# Tuning a minibinder against the ribonuclease VapC

Our target is the bacterial ribonuclease VapC: MSAPAGPLDALGRVVVDASVAIKWFVPEIHAAAARRLLREGLTLLAPDLIWAEVANALWRKWREQELPAEAVEGILDDFRRYPLHITSGESLYDVAWPVAQGSGRTFYDSLYLALAMSNGCPMVTADLRFYNAIKDTPWGRYCLWVEDVP

We start from this minibinder: DDDDEEYEEAIKSFRYDLASAFMAIYKKLRSSGLSKEEIDRLMSKIRKLFFELFDDFVELLDDDDDDDDDD

Structure prediction before any mutation:
């Protein structure tokens, strides 16, 4: 493989979190950037937690009158059929626990970093607070801000 | 502030209206006789257009509200 050494091209894999995935279906700031991840040759990885996090984000948008109920139902149907490569959160515990301890991020957030580290590929996030918290730590090399996706 | 609340409400309301229109079109296409694949293709194009409209709306709303010369 003689592909360039860019963060996405060389590996062909990326971990996505709920902040990115929701933007594939809901118009929000950074949605255009998040949708650039929906391209051929890129394998999208996520821990199984992503299902609950996306569902909860959609529930909140419905409760806050940002989406009608039928739109939430449609997005949930579409999302469950998305070709994500899902990893069990349990299989990530040994990596996620030291990350949570060292980073001060929740265990939930640390599962995404753990998956990225375990695969040797970046995660992409649209959660600015999360990104700012880790970008200058040893884990920051595994985290790409959504607008920085080539 | 009231200005921040009005801005956020306009964004949320527009998002709601776009999502409602998206679903209304989908329901119409579901009853049209088109195949699932044809409907998915059309809805993908519609979603892209609605995302572009949302971005344009936010940009126009920011231009109208930004009278300050903040850094």
């Amino acid at each position: 493989m003689s592909a360039p050494a860019g963060p996405l091209d060389a590996l062909g894999r990326v971990v996505v979190d709920a902040s990115v995935a929701i933007k594939w279906f809901v118009p929000e700031i950074h949605a255009a950037a998040a949708r650039r991840l929906l391209r051929e040759g890129l394998t999208l990885l996520a821990p199984d937690l992503i299902w609950a996090e996306v569902a909860n984000a959609l529930w909140r948008k419905w409760r806050e009158q940002e989406l009608p109920a039928e739109a939430v139902e449609g997005i949930l149907d579409d999302f469950r059929r998305y070709p994500l490569h899902i990893t069990s959160g349990e299989s990530l515990y040994d990596v996620a626990w030291p990350v949570a301890q060292g980073s001060g991020r929740t265990f939930y957030d640390s599962l995404y970093l753990a998956l990225a580290m375990s695969n040797g590929c970046p995660m992409v996030t649209a959660d600015l607070r999360f990104y700012n918290a880790i970008k200058d730590t040893p884990w920051g090399r595994y985290c790409l801000w959504v607008e920085d996706v080539p | 502030d009231d200005d921040d609340e009005e801005y956020e409400e306009a964004i949320k309301s527009f998002r709601y209206d776009l999502a409602s229109a998206f679903m209304a079109i989908y329901k119409k296409l579901r009853s049209s006789g088109l195949s699932k694949e044809e409907i998915d293709r059309l809805m993908s194009k519609i979603r892209k257009l609605f995302f572009e409209l949302f971005d344009d709306f936010v940009e126009l709303l920011d231009d109208d509200d930004d009278d300050d010369d903040d850094d």

Every structure and outcome here is computed, so statements about binding are predictions that no experiment has checked.

## 1. A19M

We begin in the binder's first helix, where Ala19 rests against the target's Pro68. Methionine here is predicted to boost binding. It reaches target Pro27, Leu67 and Ala71, probably filling nonpolar space that alanine leaves empty. This candidate becomes the reference, the best design so far, on which we build and against which we compare.

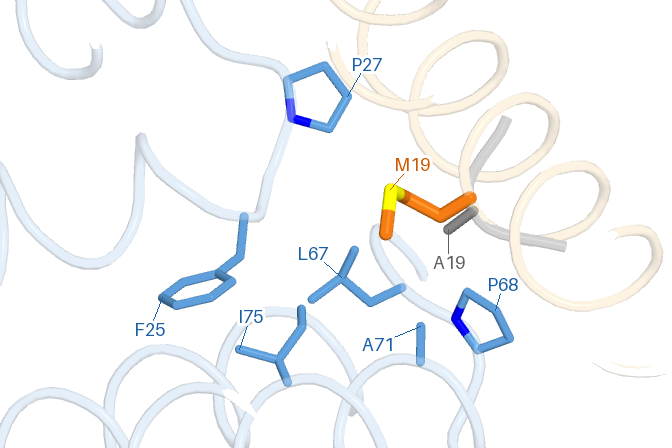
A19M near target Pro27, Leu67, Pro68 and Ala71, with the old side chain gray, the new one orange and target residues blue. Dashes in these pictures mark polar contacts in a single prediction; a bond that most other predictions lack is treated as absent in the text.

## 2. Y16F/Y26R/K48D

Binder Tyr16 lies along target residues Gln65 to Pro68, while Tyr26 and, in the second helix, Lys48 have no lasting contacts. Computed binding goes up, and we keep all three mutations.

Phe16 covers the same loop. Arg26 forms a salt bridge with target Asp78, and Asp48 with target Arg35, although binder Lys27 loses its bridge to target Glu70. Better charge matching is plausible, but we cannot divide the credit.

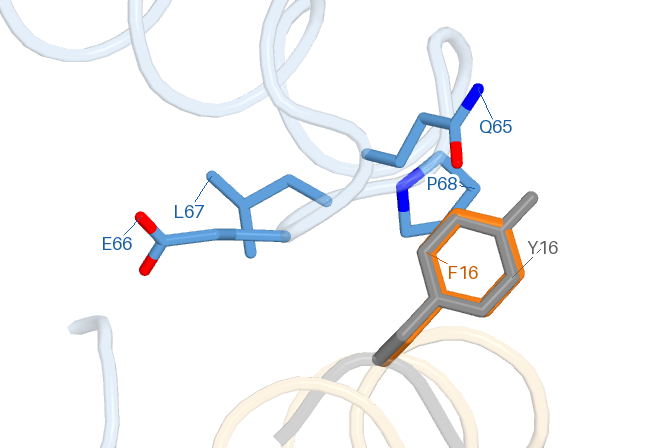
Y16F beside target Gln65, Glu66, Leu67 and Pro68.

## 3. R15Y

Binder Arg15 leans on target Val26 and Pro27, hydrogen-bonds to the Pro27 backbone and pairs with Glu66. With tyrosine, the candidate underperforms badly in silico, and no reliable bound arrangement emerges. Presumably a neutral ring cannot replace arginine's combination of reach, charge and hydrogen bonding. Arg15 stays.

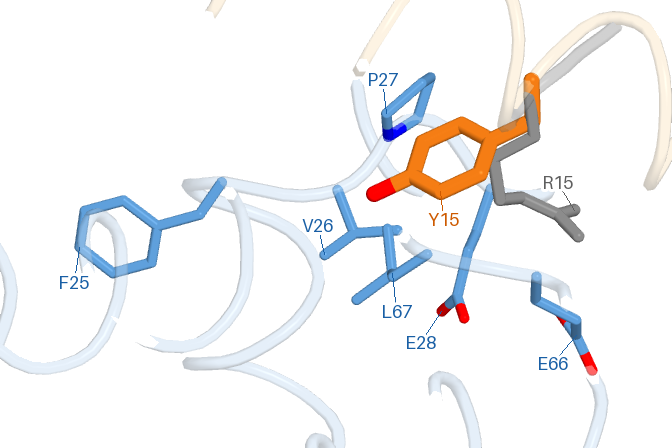
R15Y overlaid on the reference pose, near target Val26, Pro27 and Glu66.

## 4. F16Y/M19A/S20A/F51H

Here binder positions 16 and 19 revert to their starting residues. Ser20 only grazes target Pro68, and Phe51 spreads over target Trp24 to Pro27, Ala31 and Arg35. We expect a weaker binder from this set, and leave it behind.

Ala19 falls back to target Pro68, and His51 retains only target Val26 and Arg35. Undoing the methionine likely contributes, though the other mutations may too.

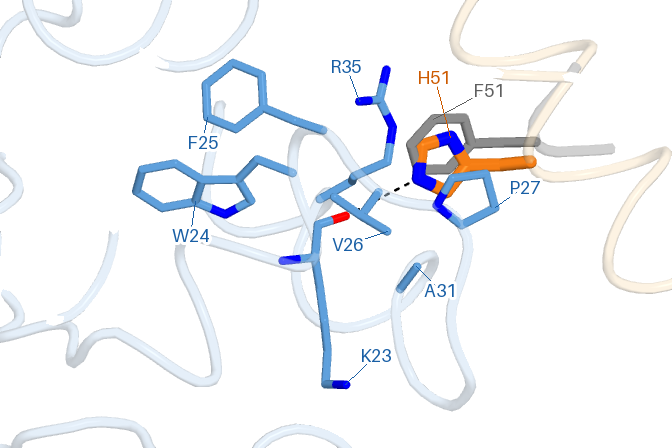
F51H among target Trp24, Phe25, Val26, Pro27, Ala31 and Arg35.

## 5. K12R/R15Y/M19R/M23Y

Now we move along the first helix. Binder Lys12 touches target Glu66, Arg15 and Met19 flank target Pro27, and Met23 sits against target Glu70 and Ala71. Computed binding goes down sharply, with no dependable placement of the binder. R15Y did that alone, so we learn little about its companions, and keep none.

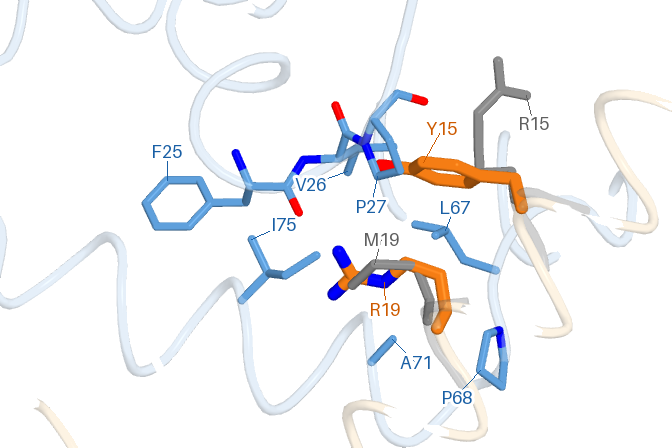
R15Y and M19R overlaid on the reference pose, near target Val26, Pro27, Leu67 and Ala71.

## 6. F54I

In the second helix, binder Phe54 covers target Pro27 and Glu28. Isoleucine is predicted to diminish binding greatly, and the complex has no trustworthy pose. Aromatic rings stack well on proline, so the shape of this side chain probably matters beyond its hydrophobicity. We retain Phe54.

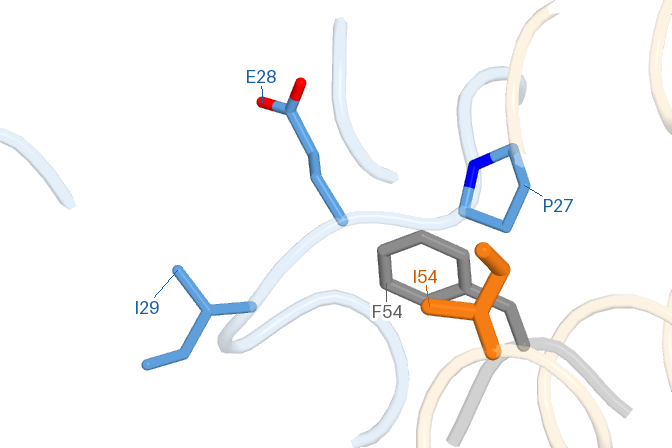
F54I next to target Pro27, Glu28 and Ile29.

## 7. F51V

Roughly one turn away is binder Phe51, with its broad footprint from target Trp24 to Arg35. Valine outperforms it in silico and enters the reference.

Val51 meets just target Ala31 and Ala32. Meanwhile, binder Leu18 reaches target Pro27 as Arg15 stops packing there, and binder Arg47 settles against target Phe25 and hydrogen-bonds to its backbone. Perhaps removing the ring lets the neighbors seat better.

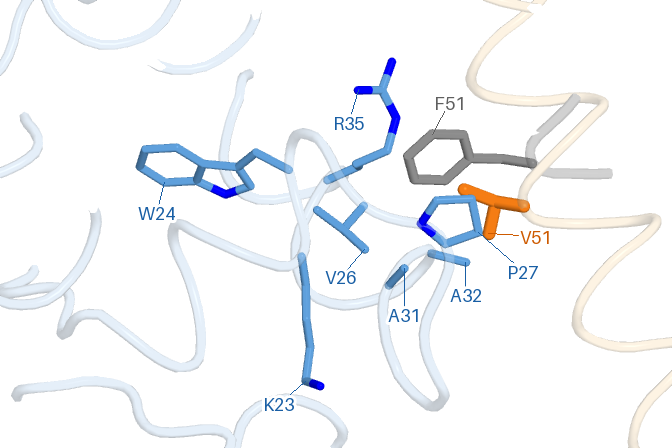
F51V near target Trp24, Pro27, Ala31, Ala32 and Arg35.

## 8. M23A

What about shortening binder Met23, which lies on target Glu70 and Ala71? Computed binding goes down, so methionine stays. Ala23 touches only Glu70, and binder Phe16 loses a backbone hydrogen bond to target Glu66. A new salt bridge from binder Asp40 to target Arg81 apparently cannot offset the lost packing.

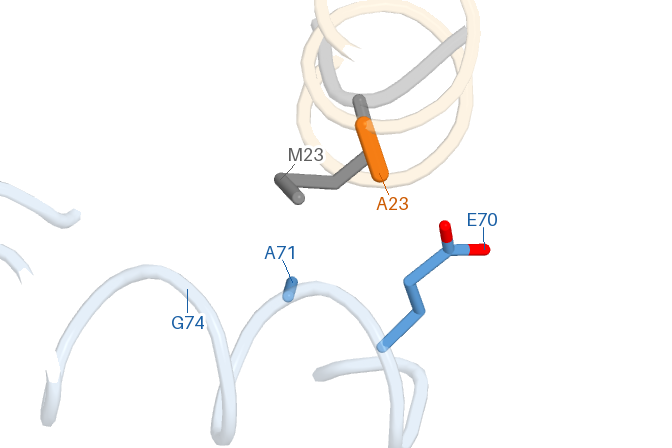
M23A facing target Glu70, Ala71 and Gly74.

## 9. S20A/M23A/L53I/D68L

The same truncation now comes with mutations at binder Ser20, which brushes target Pro68, and at Leu53 and the loop residue Asp68, neither steadily touching VapC. This candidate is expected to be a much weaker binder, and we drop it.

Ala23 hardly reaches the target, and binder Leu18 leaves target Pro27. M23A probably contributes, but the contacts do not clearly explain the larger decline.

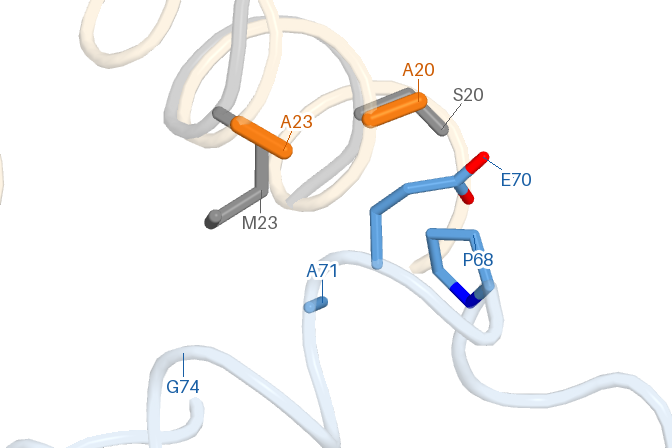
M23A and S20A near target Pro68, Glu70 and Ala71.

## 10. F16Q/S44D/F54Y

Binder Phe16 lines the target's Gln65 to Pro68 loop, Ser44 skims target Arg35, and Phe54 covers target Pro27 and Glu28. Together, these mutations underperform in silico and are set aside.

Asp44 gains a salt bridge to Arg35, and Tyr54 preserves the ring's contacts. Gln16, however, trades broad packing for a hydrogen bond to the Gln65 backbone, and binder Met19 loses target Ala71. Lost packing is the likely cost.

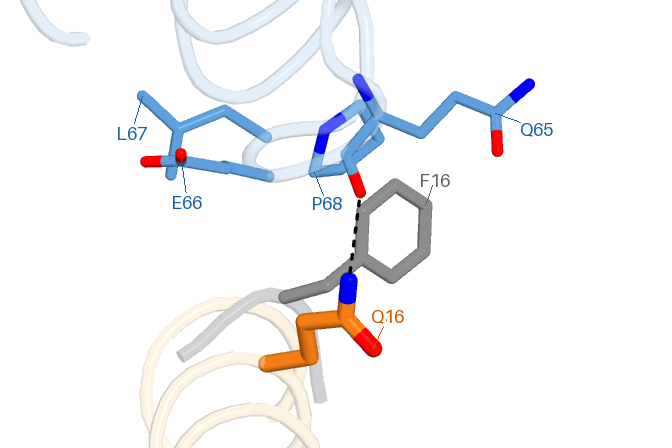
F16Q alongside target Gln65, Glu66, Leu67 and Pro68.

## 11. K12D/M23R/D48S/V51A

On the first helix, binder Lys12 touches target Glu66, and Met23 touches target Glu70 and Ala71. On the second, Asp48 pairs with target Arg35, and Val51 meets target Ala31 and Ala32. The combination is predicted to diminish binding severely, so the reference stands.

Ala51 keeps its partners, but Arg23 holds only Ala71, and Ser48 offers Arg35 just a hydrogen bond. Asp12 leaves Glu66, possibly through repulsion, and binder Arg15 loses its bridge there. These losses may add up.

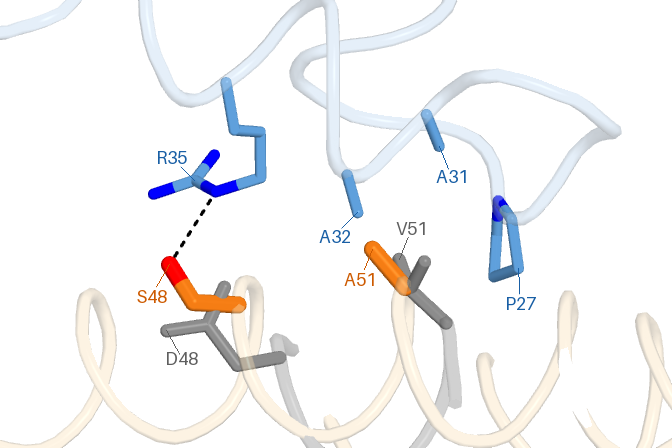
V51A and D48S near target Ala31, Ala32 and Arg35.

## 12. S31G

Binder Ser31, in the first helix, makes no sustained contact with VapC. With glycine, computed binding is essentially unchanged. Glycine makes no contact either, which fits a position outside the interface, and we stay with serine.

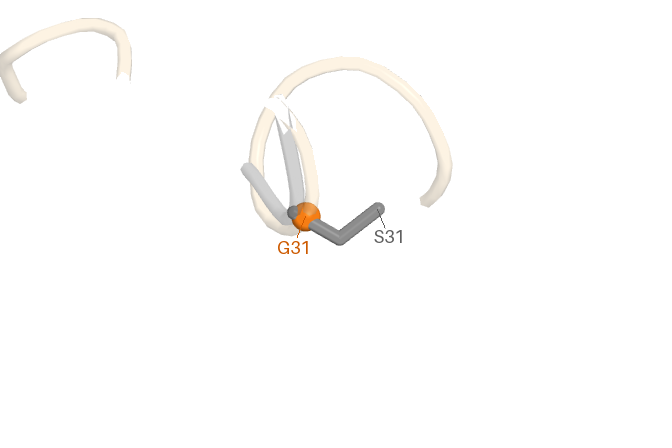
S31G, with no target residue close enough to draw.

## 13. M23K

We return to binder Met23, over target Glu70 and Ala71. Lysine makes for a far weaker binder in the predictions and is not adopted. It touches Glu70 without forming a salt bridge and gives up Ala71, while binder Phe16 loses its backbone bond to target Glu66. Despite the nearby acid, this spot seems to prefer a long, nonpolar side chain.

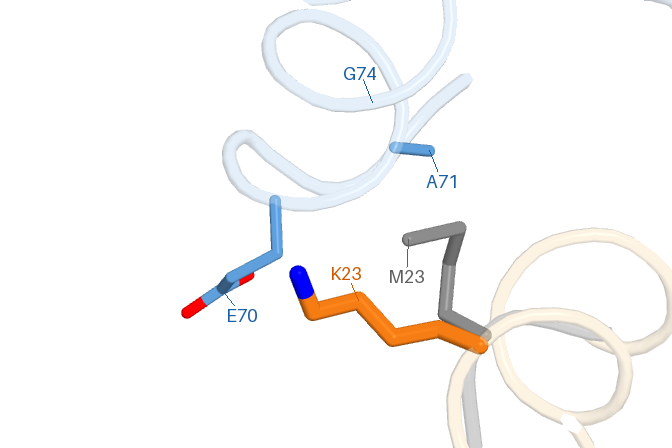
M23K facing target Glu70, Ala71 and Gly74.

## 14. F16Y/M23A/D48K

This candidate alters binder Phe16 on the target's Gln65 to Pro68 loop, Met23 over target Glu70 and Ala71, and Asp48, the partner of target Arg35. It underperforms by a wide margin in silico, and we move on without it.

Tyr16 still packs, but Ala23 loses Ala71, and Lys48 barely meets the like-charged Arg35. Binder Arg15 also loses its bridge to target Glu66. Broken charge pairs may compound the truncation.

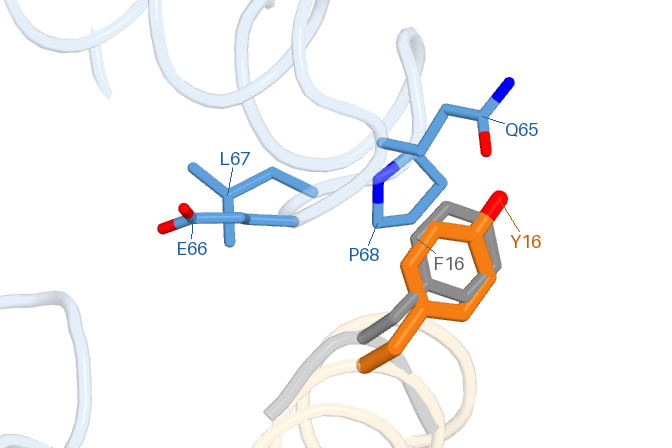
F16Y against target Gln65, Glu66, Leu67 and Pro68.

## 15. K12R/S44A/F50I/V51I

Binder Lys12 contacts target Glu66, Ser44 and Phe50 lightly touch target Arg35 and Pro27 respectively, and Val51 sits on target Ala31 and Ala32. With all four replaced, computed binding goes down, and the reference holds.

Arg12 keeps Glu66, and Ala44 loses contact. Both isoleucines reach Pro27, with Ile51 adding Arg35, while binder Leu18 comes off Pro27. Crowding is possible, but the contacts give no clear answer.

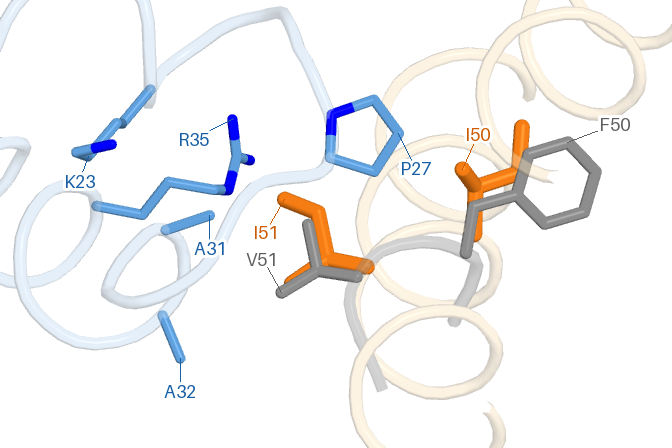
V51I and F50I near target Pro27, Ala31, Ala32 and Arg35.

## 16. F16Y/S20A/M23A

These mutations fall on binder Phe16, Ser20 and Met23, which track the target from Gln65 to Ala71. We expect a much weaker binder and keep none of them.

Tyr16 packs as before but lacks the backbone bond to target Glu66, Ala20 still grazes target Pro68, and Ala23 misses target Ala71. The drop exceeds that of M23A alone, suggesting that at least one companion adds to it.

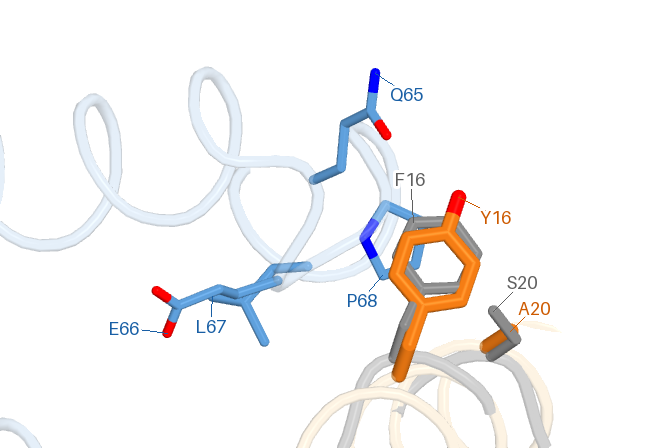
F16Y and S20A beside target Gln65, Glu66, Leu67 and Pro68.

## 17. R47W

Binder Arg47 lies against target Phe25 and the like-charged Arg35, hydrogen-bonds to the Phe25 backbone and bridges to target Asp78. Tryptophan is predicted to diminish binding substantially, so arginine remains. The ring contacts target Trp24, Phe25, Val26 and Arg35, but both polar links vanish. Added surface apparently cannot replace them.

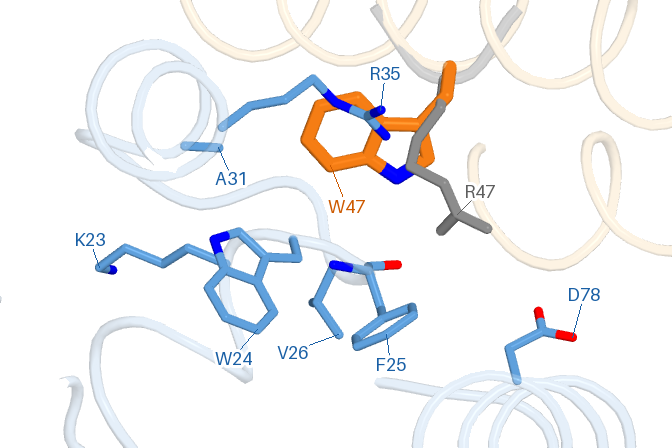
R47W among target Trp24, Phe25, Val26, Arg35 and Asp78.

## 18. E5K/R30Y/K36E/D40M

Binder Glu5, Arg30 and Asp40 have no consistent target partners, while Lys36 sits near the like-charged target Arg81. This candidate outperforms the reference in silico, and all four mutations are kept.

Glu36 turns a likely repulsion into a salt bridge with Arg81, and Met40 packs against target Arg81 and Tyr82. Tyr30 brushes target Asp78 and Arg81, and Lys5 makes no steady contact. Binder Met19 also reaches target Ile75, though Phe16 loses its backbone bond. The extended interface probably helps, but no mutation is tested alone.

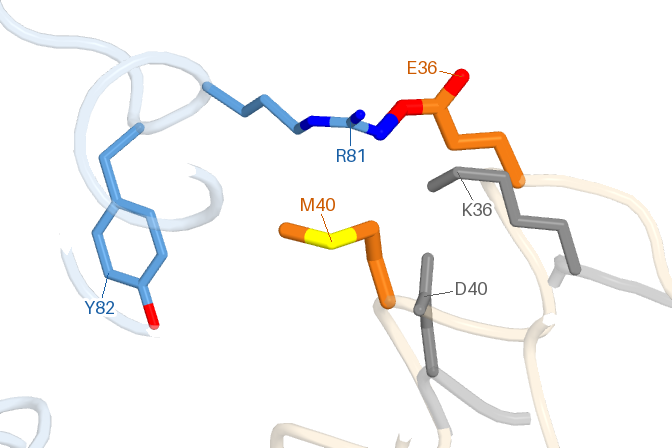
D40M and K36E beside target Arg81 and Tyr82.

## What the predictions favor

Candidate 18 is our best design overall, with a confidently modelled interface and far stronger predicted binding than the start.

Its sequence is: DDDDKEYEEAIKSFRFDLMSAFMAIRKKLYSSGLSEEEIMRLMSKIRDLFVELFDDFVELLDDDDDDDDDD

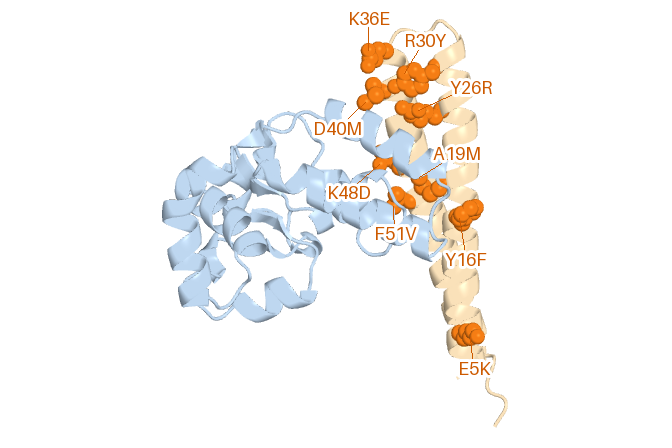
The final complex, with the target pale blue, the binder pale orange and side chains that differ from the start as orange spheres.

The predictions favor arginines at binder positions 15 and 47, each joining a target backbone hydrogen bond to a salt bridge, with target Glu66 and Asp78 respectively. They favor methionines at 19 and 23 around target Ala71, an aromatic ring at 54 over target Pro27, and compact valine at 51 against target Ala31 and Ala32.

With less certainty, because these arrived in groups, they favor binder Phe16 along the target's Gln65 to Pro68 loop, Met40 on target Tyr82, and matched charges: binder Arg26 for target Asp77 and Asp78, Glu36 for target Arg81, and Asp48 for target Arg35.

They argue against replacing Arg15 or Arg47 with aromatics, shortening or charging Met23, swapping Phe54 for isoleucine, or restoring the bulky ring at 51. In these models, VapC wants nonpolar side chains sized to each patch, with complementary charges around them.